Tuning a nanobody against FliW

The target is the flagellar assembly factor FliW from Ignavibacteria, or possibly one domain of it. The nanobody's site lies mostly on beta strands, which present a mix of hydrophobic, polar and charged side chains. Nothing here was tested at the bench: the structures and the effects on binding are all computed predictions.

Target sequence: MSDIKEIKFNLIKVTTEQFAALDIPTEDQKIVFNSSFKFGLSFEEKRIGVFTNFSYLTDKMPFLLLESGCHFTIEEDYWDKISNKETKSALLPKGFVSHLLMLSVGTARGILHAKTENTPYNEFIIPLINVTEAVKADIELSDNREIK

Starting nanobody sequence: DVQLVESGGGSVQAGGSLRLSCAASGKTSSLFLMGWFRQAPGKEREGVAAGYRRFGNTYYADSVKGRFTVSLDNAENTVYLQMNSLKPEDTALYYCAALPKDALIPSGSSKYPYWGQGTQVTVSS

Folding the sequences together gives this model.
């Protein structure tokens, strides 16, 4: 199993895909945090996109939403080892995917802070995410135009 | 700008079903969350269900979970609300609402920026 530090990559783009802040619930209302993650591949550009969606809900309806994307390039030597040109796909080791996700969660936390600074929403912090629980296996990605 | 038009309201007996539609027109590529709210006479408007376009996430009020299903047709810019096992307490004016990509609502405002005119749903016992 290759060590994650042997994979050379760069963060080249950060996007805010969605941000919304609606009425904060009252002190009596229960607040639920929800997270979901998506990965995308641009085969031609040798890019991996990591999209994180975080939401805070009350009564099962969202009142604070953030989706952000981190876009990474993979250096040629490693790309050639993990990619399949016939299927336009790449097989990513779980340790590498976990690392990209951890960086992307941290980025989202910073974005949420900046978007909510000087508002009552600034008290909502994206919690630490157990990326090992979120990413349990190697991931095969097929070409996905959404990250271009 | 964006315009939302609801349809599909009507009267039905308890236990029945209705399907609401909301068609969006105008600058719809900016819309990321579309959903349904309702307001019964003398009550505050409440969220019912919503769909998030990118991840397919859906959200439901506890009072309707398991009975109502929200779905989006991104090609037609339309959100649907399938309402099954309807109860008299579901009687309300149902509104479609939509939220753009970057909707920081000013402090003290609970309004989605885009609303339809509403469609009446009446459930008799």
């Amino acid at each position: 199993m290759s060590d994650i530090k042997e994979i050379k990559f760069n963060l080249i783009k950060v996007t805010t895909e969605q941000f919304a802040a609606l009425d904060i619930p009252t002190e009596d209302q229960k607040i639920v945090f929800n997270s979901s993650f998506k990965f995308g591949l641009s085969f031609e550009e040798k890019r991996i996109g990591v999209f994180t969606n975080f939401s805070y809900l009350t009564d099962k309806m969202p009142f604070l939403l953030l989706e952000s994307g981190c876009h990474f390039t993979i250096e040629e030597d490693y790309w050639d080892k993990i990619s399949n040109k016939e299927t336009k796909s790449a097989l990513l080791p779980k340790g590498f995917v976990s690392h990209l996700l951890m960086l992307s969660v941290g980025t989202a936390r910073g974005i949420l802070h900046a978007k909510t600074e000087n508002t009552p929403y600034n008290e909502f912090i994206i919690p630490l995410i157990n990326v090992t629980e979120a990413v349990k296996a190697d991931i095969e990605l097929s070409d996905n135009r959404e990250i271009k | 700008d964006v315009q939302l038009v609801e349809s599909g309201g009507g009267s039905v007996q308890a236990g029945g079903s209705l399907r609401l539609s909301c068609a969006a027109s105008g600058k719809t590529s900016s819309l990321f969350l579309m959903g349904w709210f309702r307001q019964a006479p003398g009550k505050e408007r409440e969220g019912v269900a919503a769909g998030y376009r990118r991840f397919g996430n859906t959200y439901y009020a506890d009072s309707v979970k398991g009975r109502f299903t929200v779905s989006l047709d991104n090609a037609e810019n339309t959100v649907y609300l399938q309402m099954n096992s309807l109860k008299p307490e579901d009687t309300a004016l149902y509104y479609c609402a939509a939220l753009p990509k970057d909707a920081l609502i000013p402090s003290g405002s609970s309004k989605y920026p885009y609303w339809g005119q509403g469609t009446q749903v009446t459930v008799s016992s």

Residues are numbered sequentially along each chain, not by an antibody scheme. In the starting model, Tyr52, Arg54, Phe55 and Tyr59 of the nanobody's CDR2 loop rest against the strands, while CDR3 pairs its backbone with target Phe19 and Ala21. Each trial modifies the current lead, the best design so far, and is compared with it.

Trial 1 combines Phe32Leu in CDR1 with Ser110Asp in CDR3, and predicted affinity is about the same. Leucine keeps the ring's contact with target Gln18 but loses target Glu17. Ser110 hydrogen-bonds to target Asp23, which the aspartate only grazes. These contacts appear dispensable, but with no gain the starting design remains the current lead.

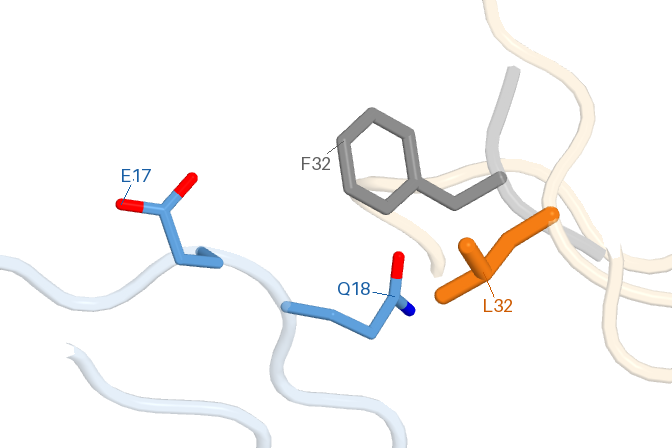
Phe32Leu beside target Glu17 and Gln18, with the old side chain gray, the new one orange and target residues blue. Here and below, any dashes link polar atoms that lie close in one sampled model; the description keeps to bonds found in a majority of the models.

Trial 2 makes the single CDR2 replacement Tyr59Val. Predicted affinity is lower. The tyrosine lies against target Leu57 and Pro62, whereas the variant cannot be placed reliably on FliW. Valine is hydrophobic too, but probably too short to cover this patch.

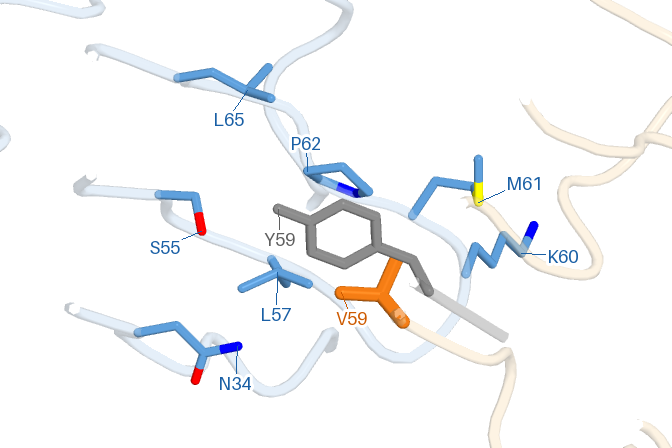
Tyr59Val with target Leu57, Pro62 and their neighbors.

In trial 3, Arg54Gly, Gly108Arg and Ser109Gly together lower predicted affinity. Arg54 forms salt bridges with target Glu17 and Glu67, while the two CDR3 residues merely brush target Asp23. The variant has no dependable modelled position, so its contacts cannot show which replacement is responsible.

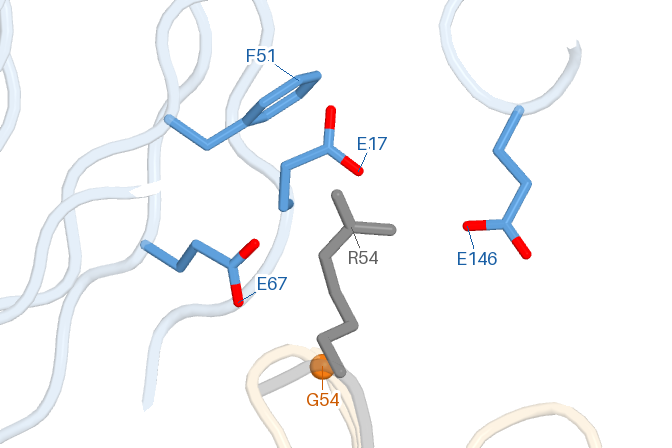
Arg54Gly near target Glu17, Phe51 and Glu67.

Trial 4 introduces Tyr52His, Tyr59Thr and Tyr112Leu, and predicted affinity falls. Tyr52 hydrogen-bonds to target Asn53 and Glu67, Tyr59 covers target Leu57 and Pro62, and Tyr112 in CDR3 leans on target Leu22. The new contacts are uncertain. Shrinking all three rings plausibly costs packing, though their effects cannot be separated.

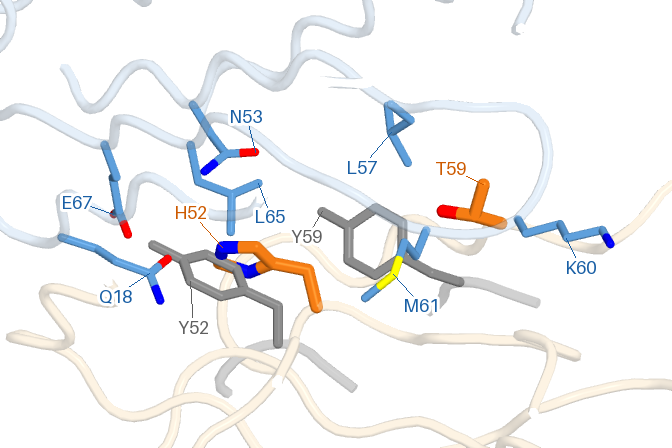
Tyr59Thr and Tyr52His among target residues including Asn53, Leu57 and Glu67.

Ser109Asn, in trial 5, leaves predicted affinity essentially unchanged. Either side chain only skims target Asp23, as expected at the rim of an interface. Elsewhere, nanobody Lys101 loses its backbone hydrogen bonds to target Gln18 and Phe19, at no evident cost.

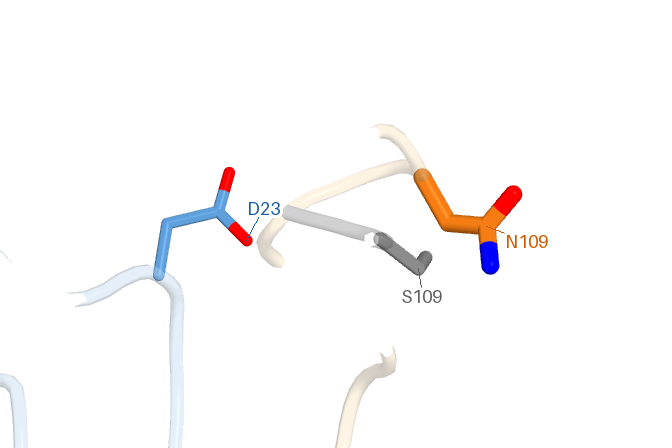
Ser109Asn beside target Asp23.

Trial 6 pairs Ala50Met in CDR2 with Lys101His in CDR3, and predicted affinity holds roughly level. Despite its size, methionine makes less contact with target Met61 than alanine does. His101 rests against target Gln18 but lacks the lysine residue's backbone hydrogen bonds. The new packing may offset the losses.

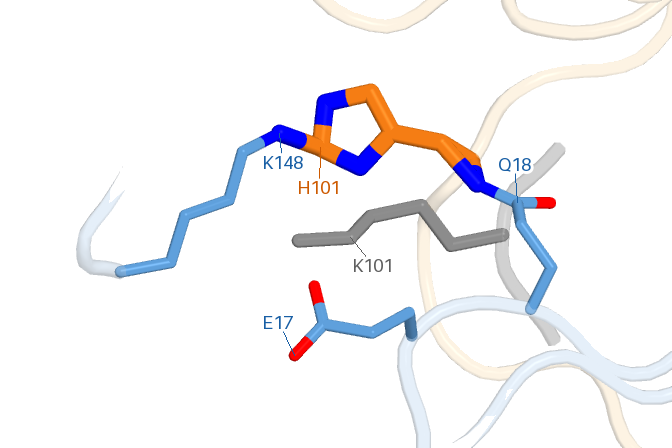
Lys101His near target Glu17, Gln18 and Lys148.

With Gly108Pro in trial 7, predicted affinity is lower. The glycine hardly meets target Asp23, so lost contact is an unlikely cause, and the variant's placement is unresolved. Glycine permits backbone angles that other residues, especially proline, resist, and CDR3 may need that freedom here.

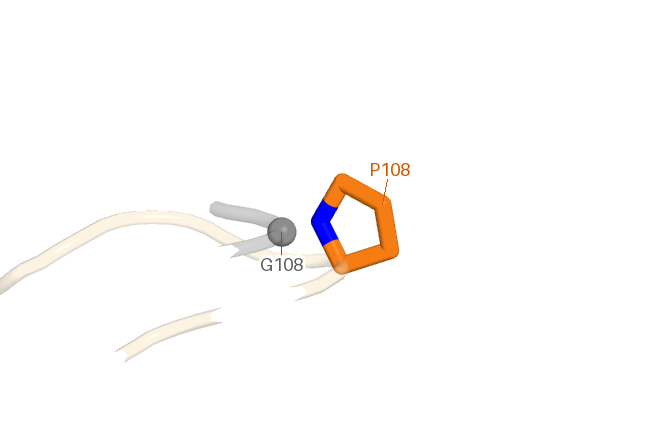
Gly108Pro, with no target residue close enough to be drawn.

Trial 8 tests Arg54Gln with Phe55Lys, giving lower predicted affinity. Phe55 nestles among target Ser36, Phe37, Lys38, Phe51, Asn53 and Glu67. No trustworthy complex emerges for the variant, but lysine would remove the ring and bring a positive charge near target Lys38. That is a plausible cause, although glutamine also gives up the arginine's salt bridges. The starting design is still the current lead.

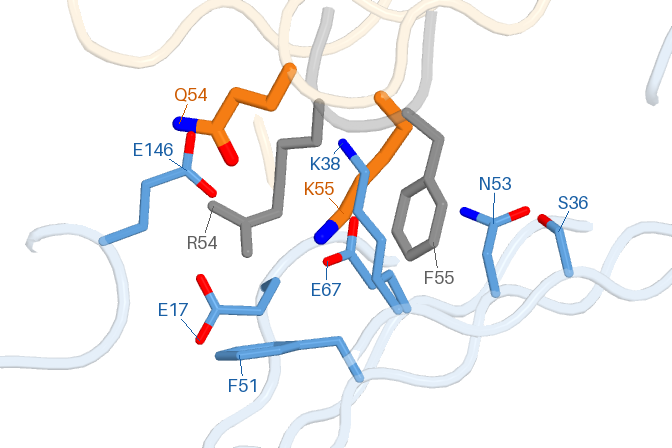
Phe55Lys and Arg54Gln laid onto the earlier design's pose, near target Glu17, Lys38, Phe51 and Glu67.

Trial 9 combines Arg54Gly, Leu99Val and Ser109Gly, and predicted affinity is higher. Gly54 loses the salt bridges but keeps a backbone hydrogen bond to target Lys38. In CDR3, Val99 sits against target Leu22, where leucine met target Ala20, and Gly109 makes no lasting contact. Nanobody Leu33 also reaches target Pro62.

Both glycine replacements appeared in trial 3, so the difference lies in adding Leu99Val, leaving out Gly108Arg, or both. The salt bridges, attractive as they look, are evidently not required. All three replacements enter the current lead.

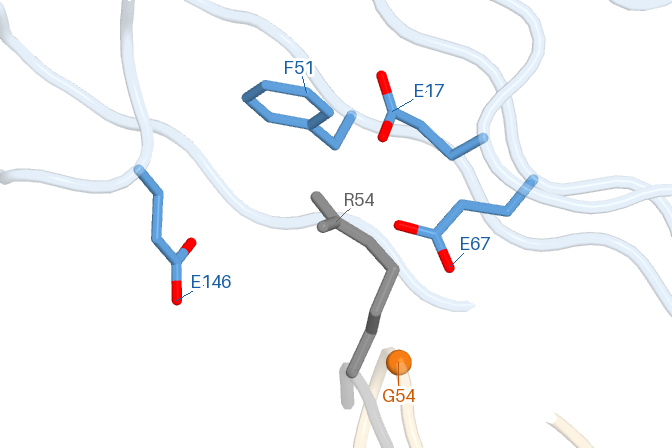
Arg54Gly with target Glu17, Phe51, Glu67 and Glu146.

Trial 10 alters CDR3 with Pro100Thr, Ala103Gly and Gly108Arg. Predicted affinity drops. Ala103 pairs its backbone with target Phe19 and Ala21 and touches target Ala20, while Gly103 retains only a glancing contact with that phenylalanine. Neither Thr100 nor Arg108 engages FliW steadily. A more flexible residue at 103 may loosen the pairing, but the other replacements could contribute.

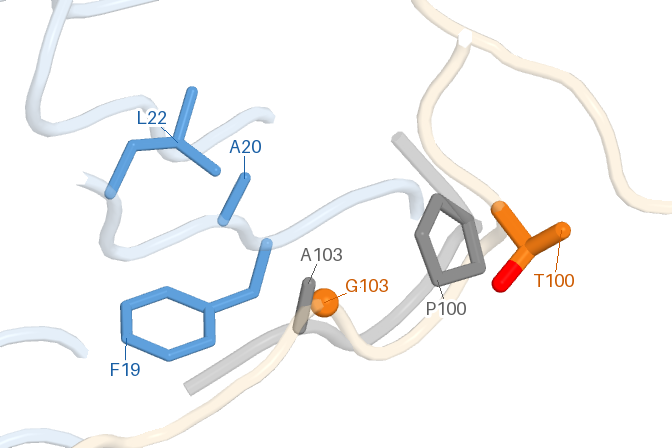
Ala103Gly and Pro100Thr beside target Phe19, Ala20 and Leu22.

In trial 11, Ala103Gly and Gly108Arg come with Pro113Asp, and predicted affinity is far lower. Pro113 in CDR3 lightly touches target Leu22, and the variant finds no convincing fit. Compared with trial 10, the larger loss suggests that aspartate removes useful rigidity or sits poorly near leucine, though the two variants also differ at position 100.

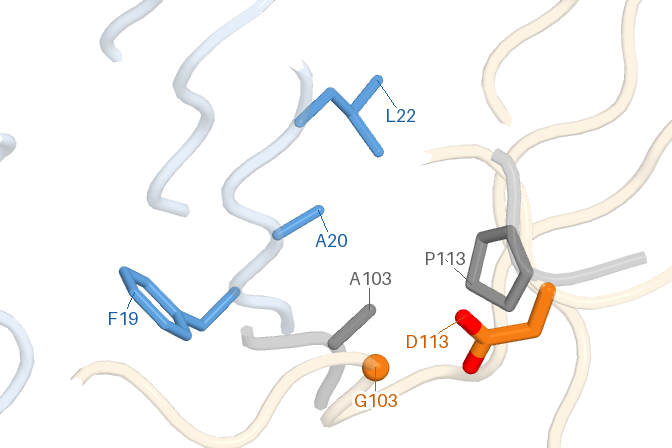
Ala103Gly and Pro113Asp beside target Phe19, Ala20 and Leu22.

Trial 12 makes the single replacement Lys101Asn. Predicted affinity is far higher. In the current lead, lysine lies along target Glu17 and shares a backbone hydrogen bond with target Phe19. Asparagine hydrogen-bonds to the backbone of both and packs against target Gln18. Its short amide, both donor and acceptor, seems well matched to this exposed stretch of strand. Nanobody Phe32 and Lys111 also gain contacts with target Leu65 and Asp23, respectively. Lys101Asn is carried forward.

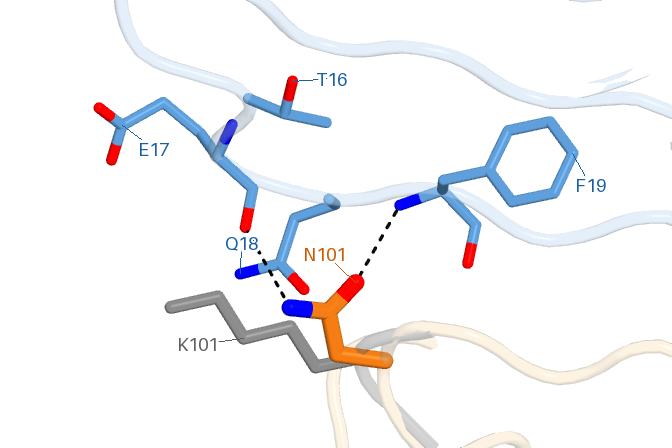
Lys101Asn alongside target Thr16, Glu17, Gln18 and Phe19.

Tyr52Trp and Tyr59Ser, in trial 13, lower predicted affinity. Tryptophan settles against target Ser55, Pro62 and Leu65 but forfeits the tyrosine's hydrogen bonds to target Asn53 and Glu67. Ser59 trades packing on target Leu57 and Pro62 for a hydrogen bond to the backbone of target Lys60. The new contacts apparently do not repay the old, and neither replacement is kept.

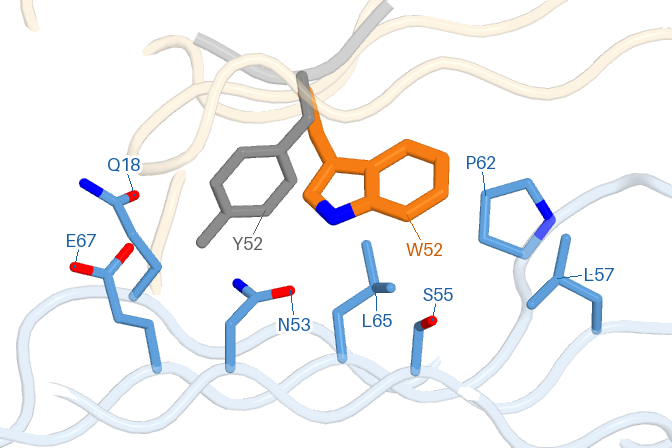
Tyr52Trp among target residues including Asn53, Ser55, Pro62, Leu65 and Glu67.

Trial 14 puts Asp102Gly and Pro106Glu into CDR3, and predicted affinity rises. Gly102 gives up a salt bridge with target Lys115 while preserving the backbone hydrogen bond to target Phe19. Glu106 just reaches target Ile24 and Thr119, where proline had no steady partner, and nanobody Lys111 gains a salt bridge with target Asp23. The loop may settle more comfortably, but neither replacement can be credited alone. Both join the current lead.

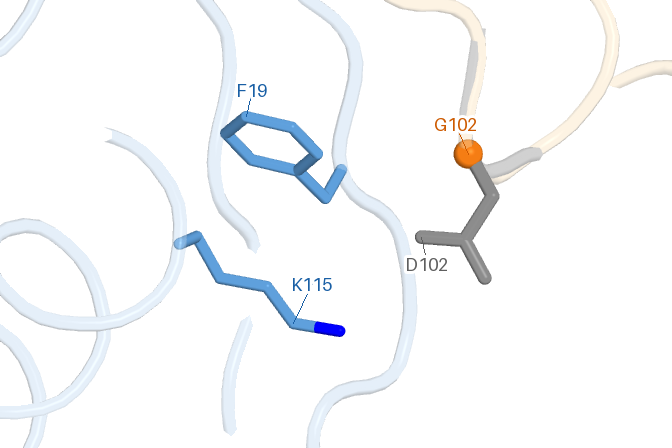
Asp102Gly with target Phe19 and Lys115.

Trial 15 tests Tyr59Ser by itself, and predicted affinity is much lower. Serine scarcely reaches target Leu57 and Pro62, and nanobody Asp62 loses its packing against target Lys60. Nanobody Ala50 gains contact with target Met61 and Pro62, evidently without making up the loss. As with valine, the likely problem is a side chain too small for the patch.

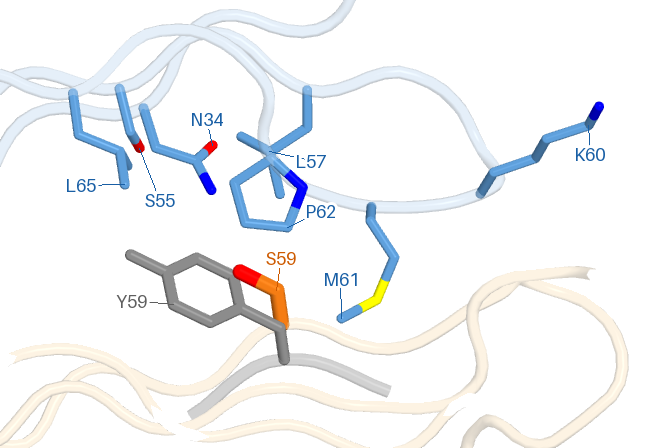
Tyr59Ser with target Leu57, Lys60, Met61, Pro62 and their neighbors.

The best design is the one from trial 14, carrying Arg54Gly, Leu99Val, Lys101Asn, Asp102Gly, Pro106Glu and Ser109Gly. Its predicted affinity is far higher than that of the starting nanobody, and its interface is modelled with confidence.

Final sequence: DVQLVESGGGSVQAGGSLRLSCAASGKTSSLFLMGWFRQAPGKEREGVAAGYRGFGNTYYADSVKGRFTVSLDNAENTVYLQMNSLKPEDTALYYCAAVPNGALIESGGSKYPYWGQGTQVTVSS

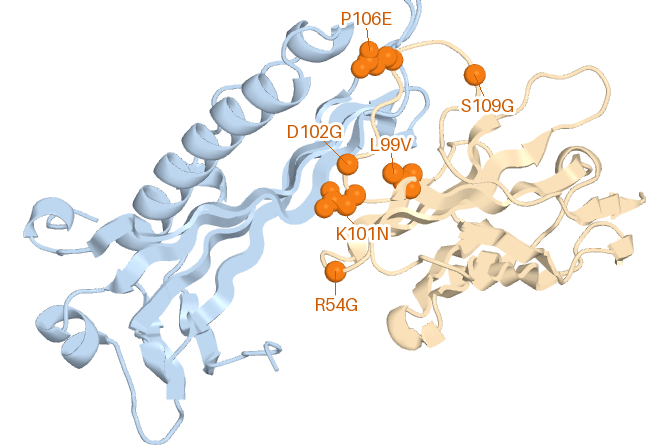
The whole final complex, with FliW pale blue, the nanobody pale orange and side chains that differ from the start as orange spheres.

Against FliW, the predictions favor a binder that combines backbone pairing with aromatic packing. CDR3 follows the target strand from Glu17 to Ala21, bonding through the backbone of nanobody residues 102, 103 and 105. A short amide, asparagine, at position 101 gives the clearest single gain. Hydrophobic Val99, Ile105 and Tyr112 gather around target Leu22, and Lys111 complements target Asp23. In CDR2, the best-supported need is a large ring at 59 over target Leu57 and Pro62. A hydrogen-bonding tyrosine at 52 and phenylalanine at 55 also appear preferred, though each was changed only alongside other residues.

The predictions disfavor small side chains at nanobody position 59 and proline at 108. Arginine at 108, glycine at 103 and aspartate at 113 occur only in losing combinations and deserve caution. The salt bridges from positions 54 and 102 can be given up, so the modelled priority is to preserve the aromatic contacts and satisfy the target's exposed backbone.